User: The target is the RNA-binding protein KhpA: MLEEALEHLVKGIVDNPDDVQVASRNLRRGRVLEVRVHPDDLGKVIGRNGRTARALRTVVGAIGGRGVRVDLVDVDHVR

The starting binder is a nanobody: QVQLQESGGGLVQAGGSLRVSCAASGRISRDYAMAWFRQAPGKEREFLAAMLDELTALYGDSVRGRFTISRDYAKNSVDLQLDGLRPEDTAVYYCAAIRLSTDVRRPSNADYWGQGTQVTVSS

Here is the predicted structure of the unmutated complex.
């Protein structure tokens, strides 16, 4: 559910929605949502001065609880 | 006016772990990402990871799952935990500060660099 919501939001932002993947991991420090995007879309996900990335984390925190970490991973093998 | 200082490098056997830390001597505004790169002999500097804010990180695909970037609030540092080290991870590891308005994965966009810390992984 949280993973699907974040995936939907990110797909709406990027130019390469087929490269978007979201997975949840539980680490000793808490839950992490790992987001993979095409390298050319990273700037769109981060946004001017990080505003988009902060907005995404705010939504994640509202749904999944405070302290949920968001890790962005580009997909450098997309060719 | 900002100086970055890396520490924690050294020699480790393959499969081992190491933690490198980056401390800043001045204030770095919230407009900057703190990033780690490495440079092996004869190669270009390679992006590893960046802290974009307190709970948001960016990783290069080649190190995903093996390296973890984090903030150490007690030391006021940005750390990179290096796990599952291999001889090909041997490099000088550099800390950088890069404006979020730019592509933080590109070394040419960094405004500040540390001096580097050597990590050597023996087979």
């Amino acid at each position: 559910m949280l993973e699907e919501a974040l995936e939907h939001l990110v797909k709406g932002i990027v130019d390469n929605p087929d490269d978007v993947q979201v997975a949840s991991r539980n680490l000793r420090r808490g839950r992490v949502l790992e987001v993979r995007v095409h390298p050319d879309d990273l700037g769109k996900v981060i946004g001017r001065n990080g505003r988009t990335a902060r907005a995404l984390r705010t939504v994640v925190g509202a749904i999944g609880g405070r302290g949920v970490r968001v890790d962005l991973v580009d997909v450098d093998h997309v060719r | 006016q900002v100086q970055l200082q890396e520490s924690g490098g050294g020699l480790v056997q393959a499969g081992g772990s190491l933690r490198v830390s980056c401390a800043a001597s001045g204030r770095i505004s919230r407009d900057y990402a703190m990033a780690w790169f490495r440079q092996a002999p004869g190669k270009e500097r390679e992006f590893l990871a960046a802290m974009l804010d307190e709970l948001t990180a960016l990783y290069g695909d080649s190190v995903r799952g093996r390296f973890t970037i984090s903030r150490d609030y007690a030391k006021n540092s940005v750390d990179l935990q290096l796990d599952g080290l291999r001889p090909e991870d041997t490099a000088v590891y550099y800390c950088a500060a890069i404006r979020l308005s730019t592509d933080v994965r590109r070394p040419s966009n960094a405004d500040y660099w540390g001096q580097g810390t050597q990590v050597t992984v023996s087979s």

Where does it sit?

Model: Its CDR2 pairs backbone to backbone with the target strand around V70 to D74, while CDR3 reaches target L42 and the loop around N49. Numbering is sequential along each chain, with no antibody scheme. All structures and outcomes here are computed predictions about the interface, not measurements.

User: Binder A57 makes backbone hydrogen bonds with target V70 and L72. Is A57->R predicted to bind more strongly or more weakly?

Model: Far more weakly, and no reliable pose emerges. A long, charged side chain may not fit where the backbones pair, close to target R69.

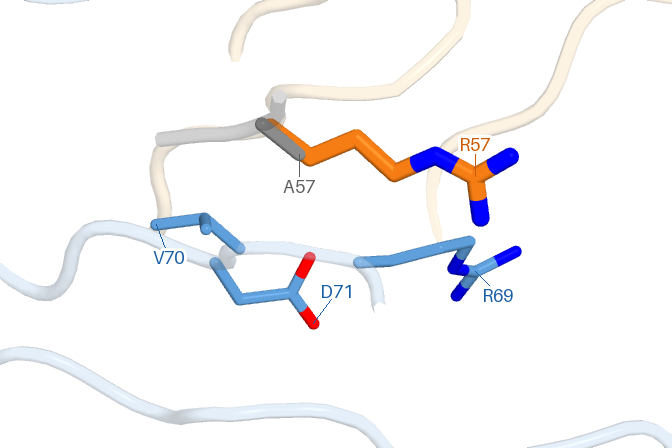
A57->R beside target R69, V70 and D71, with the old side chain gray, the new one orange and target residues blue. Only one of the repeated predictions is pictured each time, with dashes for its possible hydrogen bonds; some don't hold up in repeat predictions, and the text doesn't count them.

User: Binder L55 rests against target R57 and G67 and pairs with V70, while binder T102 has no steady contact. Does predicted binding survive L55->Y + A57->R + T102->P?

Model: No, it weakens, and the pose is uncertain. A57->R is harmful alone, so it could mask whatever the other edits do.

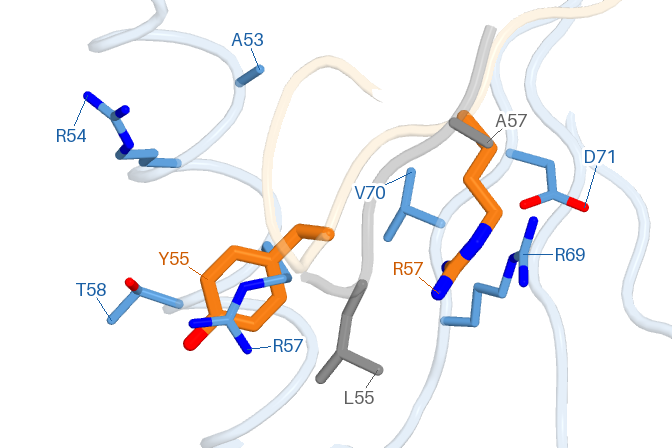
L55->Y + A57->R, overlaid on the earlier pose, near target R57, R69 and V70.

User: Binder R30 lies near the like-charged target R54, and binder M51 grazes target R69. Where does R30->E + M51->K + L55->K land relative to the starting design?

Model: Below it in the predictions, without a trustworthy pose. Two lysines near target arginines might be repelled, but no edit is isolated.

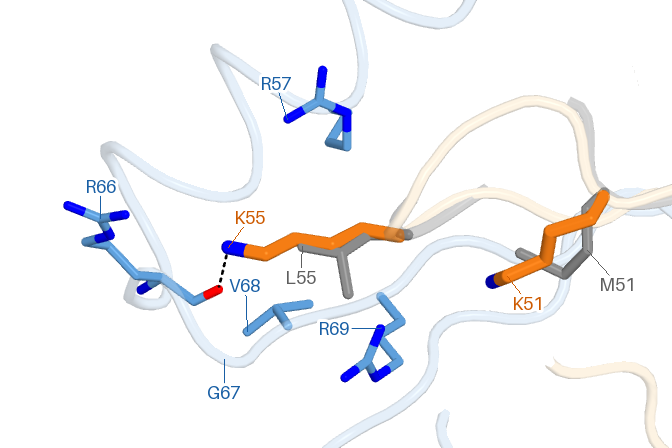
L55->K + M51->K near target R57, G67 and R69.

User: Binder T56 brushes target A53, R57 and V70; binder L58 meets target L42 and L72; binder L100 meets target N49. Keep or cut T56->I + L58->A + L100->I?

Model: Cut; predicted binding worsens and the placement is unclear. Alanine may leave too little to cover the target's leucines, though any of the three could be responsible.

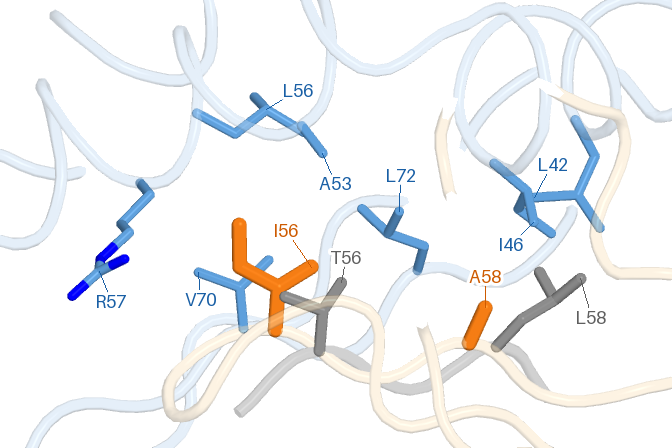
T56->I + L58->A near target L42, I46, V70 and L72.

User: Binder D53 skims target R54 and R57, and binder S101 skims target N49. Would you expect a stronger or weaker binder from D53->G + L58->I + S101->T?

Model: Much weaker, by prediction. With no dependable pose, there are no contacts to explain why.

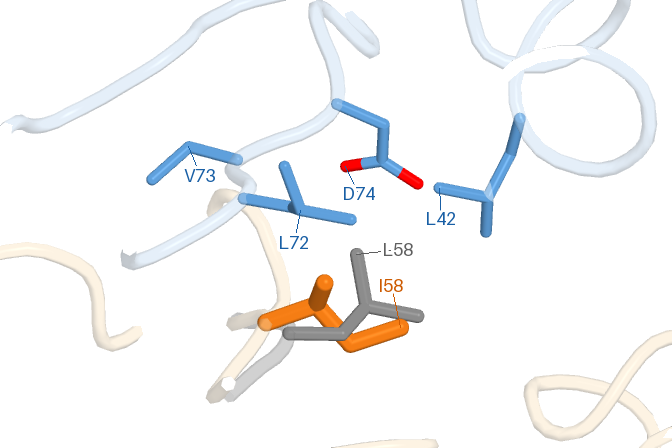
L58->I, overlaid on the earlier pose, near target L42 and L72.

User: Binder Y59 hydrogen-bonds to target R69, lies against D71 and pairs with the backbone of L72 and D74. Does predicted binding hold up under Y59->L?

Model: Yes, and it improves greatly, making this the current lead. Leucine gives up the R69 bond but keeps the D71 contact and the pairing. That bond appears dispensable, and a smaller aliphatic side chain may sit better on the strand.

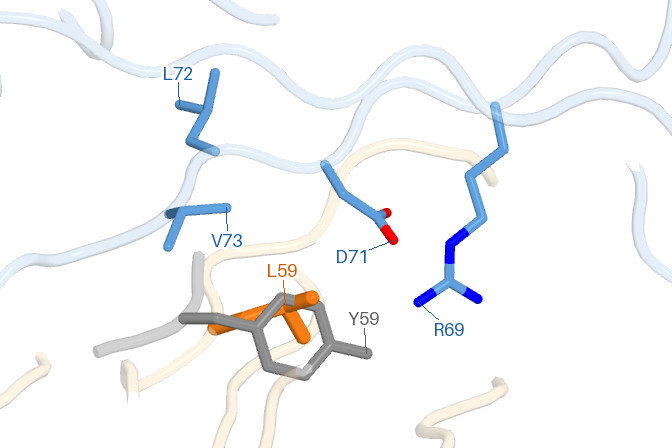
Y59->L beside target R69, D71, L72 and V73.

User: Binder R30 now bonds through backbone to target R54, binder L55 touches target R57, G67 and R69, and binder L59 touches target D71. Where does R30->D + L55->G + L59->Y land against the current lead?

Model: Far below it in predicted binding. Binder D30 only grazes target R54, and binder G55 keeps just its backbone pairing with target V70. Undoing the helpful leucine probably contributes, and the lost packing at 55 may too.

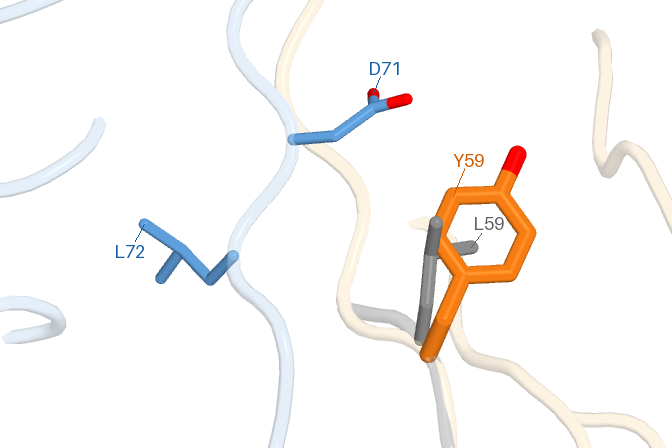
L59->Y beside target D71 and L72.

User: Binder L55 still touches target R57, G67 and R69, binder L58 touches target L42 and L72, and binder T102 has no steady partner. What is your call on L55->Y + L58->V + T102->P?

Model: Keep; predicted binding improves greatly, and this becomes the current lead, with L59 retained. Binder P102 settles against target G43, G47 and R48. Binder Y55 gains a backbone hydrogen bond to target R57, while binder V58 keeps only target L72. Glycines leave backbone exposed, which plausibly suits a compact proline ring, but this candidate cannot divide the credit.

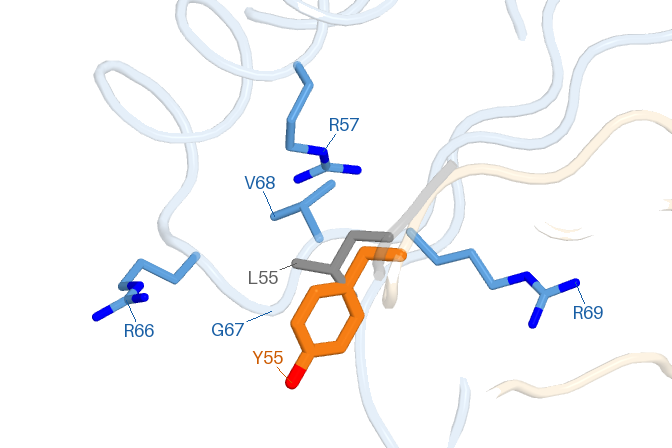
L55->Y beside target R57, G67 and R69.

User: Take those three binder positions, with the contacts just described. Is Y55->G + V58->F + P102->R predicted to be stronger or weaker?

Model: Far weaker, and the pose shifts. Binder F58 reaches target L42, L72, V73 and D74, but binder R102 finds no steady partner, G55 hardly makes contact, and A57 loses its pairing with target V70. The extra phenylalanine contacts apparently cannot offset those losses.

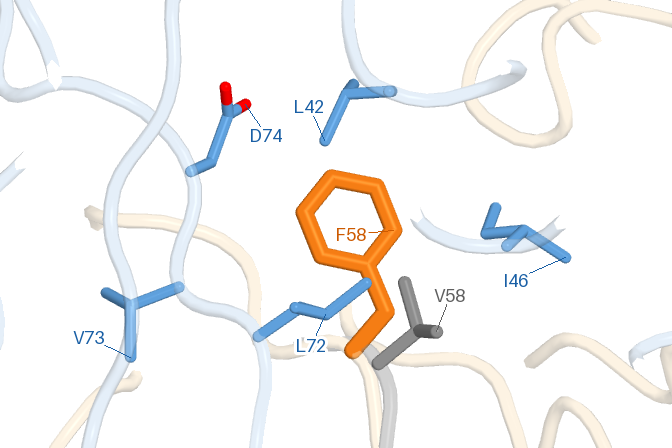
V58->F among target L42, I46, L72, V73 and D74.

User: Binder M51 grazes target R69, binder L100 now touches target G50, and binder P102 covers target G43, G47 and R48. Does predicted binding withstand M51->W + L100->W + P102->T?

Model: No, it weakens sharply, leaving no reliable pose. Bulky tryptophans, the missing proline or both could be the cause.

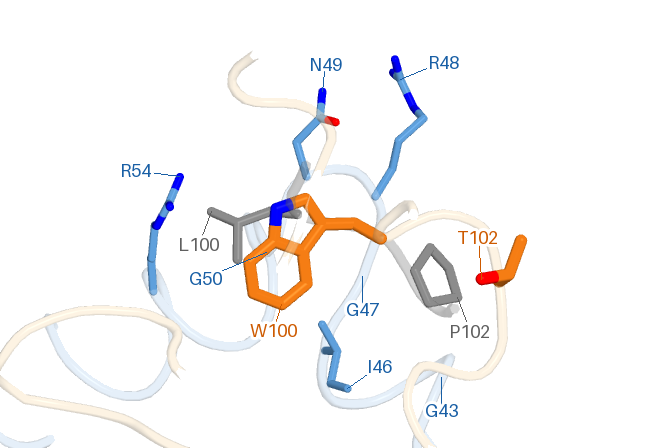
L100->W + P102->T near target G43, G47, R48 and G50.

User: Where does P102->N alone land, replacing the ring that meets target G43, G47 and R48?

Model: Far below the current lead in the predictions. Asparagine makes no steady contact. This single edit shows that the proline matters, perhaps both by covering that patch and by stiffening CDR3.

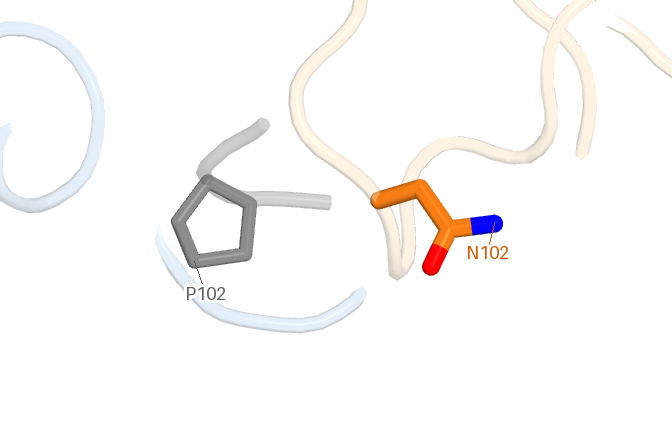
P102->N, with the old binder overlaid on the new pose and no target residue close enough to draw.

User: Binder S101 brushes target I46, G47, N49 and G50. Binder R105 leans on target L42 and forms a salt bridge with D74. Keep or cut S101->T + P102->A + R105->K?

Model: Cut; predicted binding is much worse. Lysine keeps the salt bridge but loses target L42, threonine only grazes target N49, and alanine has no steady contact. CDR3 seems to loosen at several points.

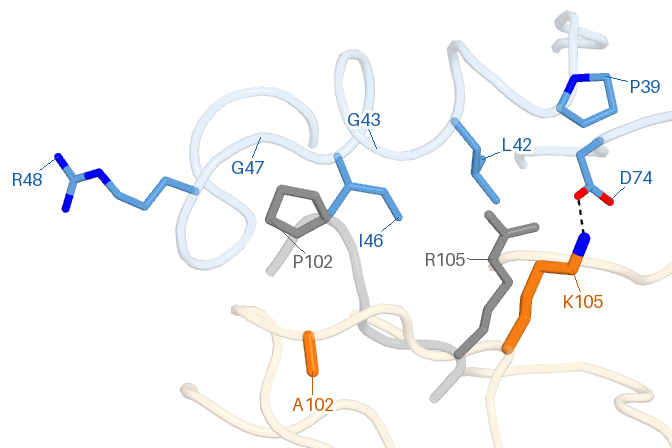
R105->K + P102->A near target L42, G43, G47 and D74.

User: Binder V58 touches target L72, and binder L59 touches target D71 and V73. Do you expect V58->L + L59->Y + P102->T, restoring three starting residues, to strengthen or weaken binding?

Model: The prediction is much weaker. Binder L58 regains target L42, but binder Y59 misses target V73 and binder T102 has no steady partner. Binder Y55 remains, so it evidently cannot sustain the gain alone.

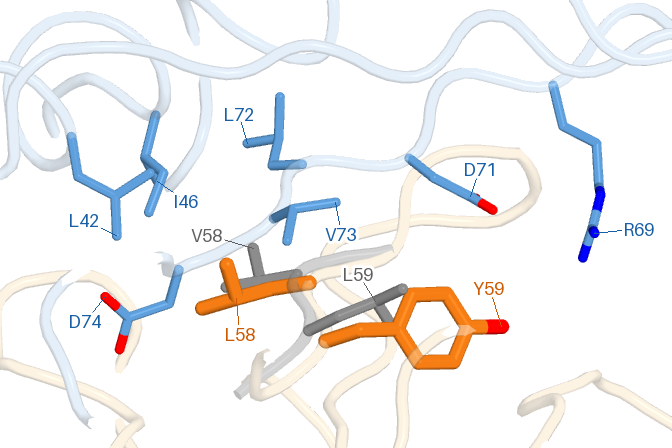
L59->Y + V58->L near target L42, D71, L72 and V73.

User: Binder S101 has only those light contacts around target G47 and N49. Does predicted binding survive S101->T by itself?

Model: No, it weakens. Threonine grazes only target I46 and G47, and binder T56 loses its contact with target V70. Branching next to the backbone may nudge the loop, though the contacts leave the cause open.

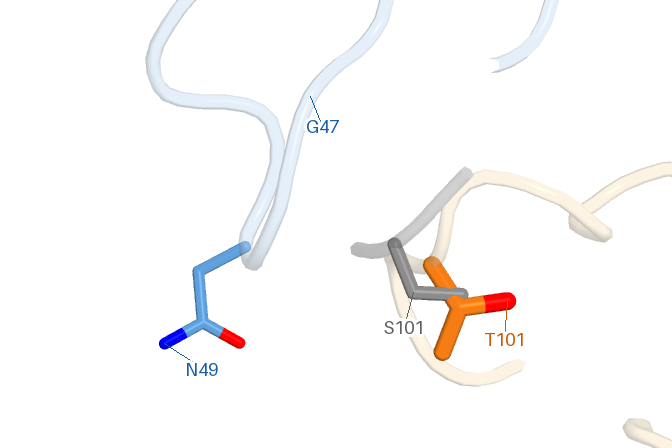
S101->T beside target G47 and N49.

User: Back to the proline against target G43, G47 and R48. Where does P102->A alone fall relative to the current lead?

Model: Far below, as modelled. Alanine holds no steady contact either. Being small and nonpolar seems insufficient, which points to the ring itself.

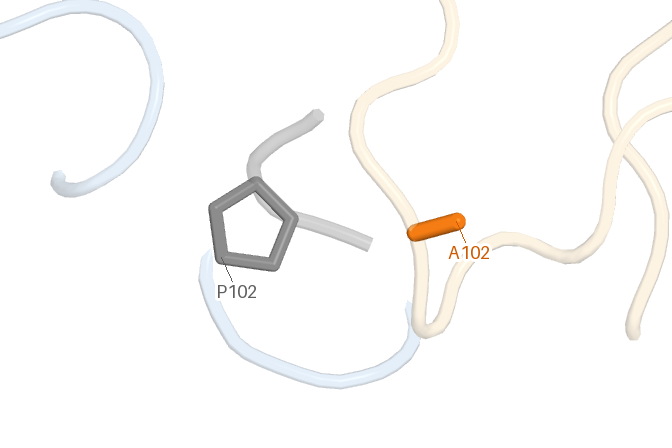
P102->A, with the old binder overlaid on the new pose and no target residue close enough to draw.

User: Binder D31 grazes target R54, and binder S101 skims the target's G47 loop. Binder Y55 touches target G67 and makes backbone bonds to R57 and V70. What is your call on D31->S + Y55->R + S101->R?

Model: Indifferent; predicted binding is about flat, so the current lead stays. Binder R55 preserves tyrosine's contacts and adds a hydrogen bond to the backbone of target R66. Binder R101 skims the same residues as serine, and binder S31 has no steady contact. Position 55 may not need a ring, though the edits could offset one another.

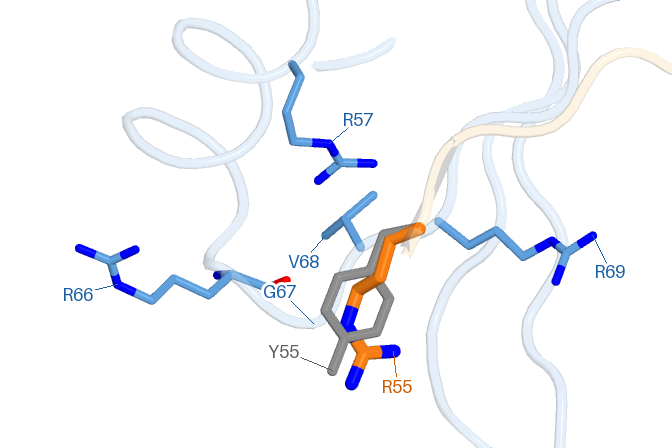
Y55->R beside target R57, R66 and G67.

User: Binder R105 has its target L42 contact and D74 salt bridge. Is R105->L predicted to be stronger or weaker?

Model: Far weaker. Leucine only brushes those two residues. Arginine probably suits this spot because its long stem reaches the target's leucine while its charged tip meets the aspartate.

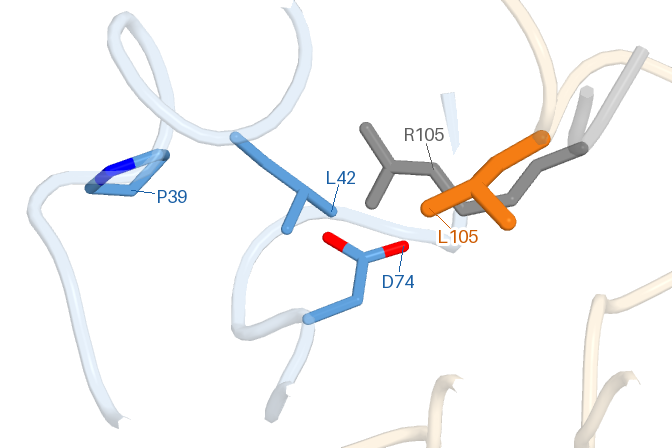
R105->L near target P39, L42 and D74.

User: Binder L59 lies against target D71 and V73 and pairs with L72. Does predicted binding come through L59->M intact?

Model: No, it weakens. Methionine keeps target D71 and the pairing but loses V73. Leucine's branched shape may fit this face of the strand better than a flexible chain or an aromatic ring.

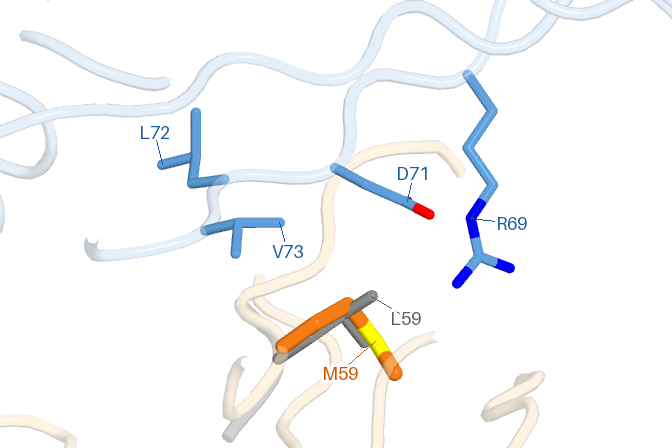
L59->M beside target D71, L72 and V73.

User: Which design is best overall, and what does this target want?

Model: The best carries L55->Y + L58->V + Y59->L + T102->P. It is predicted to bind far better than the start, with a confidently modelled interface. Its sequence is: QVQLQESGGGLVQAGGSLRVSCAASGRISRDYAMAWFRQAPGKEREFLAAMLDEYTAVLGDSVRGRFTISRDYAKNSVDLQLDGLRPEDTAVYYCAAIRLSPDVRRPSNADYWGQGTQVTVSS

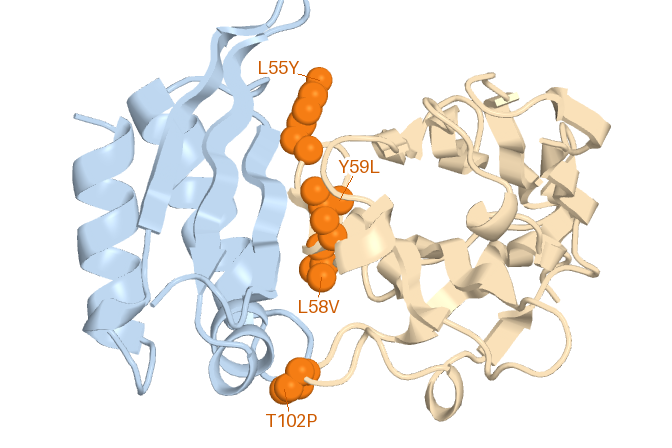
The final complex, target pale blue and binder pale orange, with side chains changed from the start as orange spheres.

The predictions favor a CDR2 whose positions 55 to 59 run along the target strand, pairing with V70 and L72. Binder 57 should stay alanine rather than arginine, and 59 prefers leucine to tyrosine or methionine against target D71 and V73. Tyrosine or arginine at 55 and valine at 58 fit, though none is tested alone.

In CDR3, they favor proline at 102 against target G43, G47 and R48, and arginine at 105 spanning target L42 and D74. They argue against replacing that proline, putting leucine at 105 or threonine at 101, and, less certainly, stripping 55 down to glycine.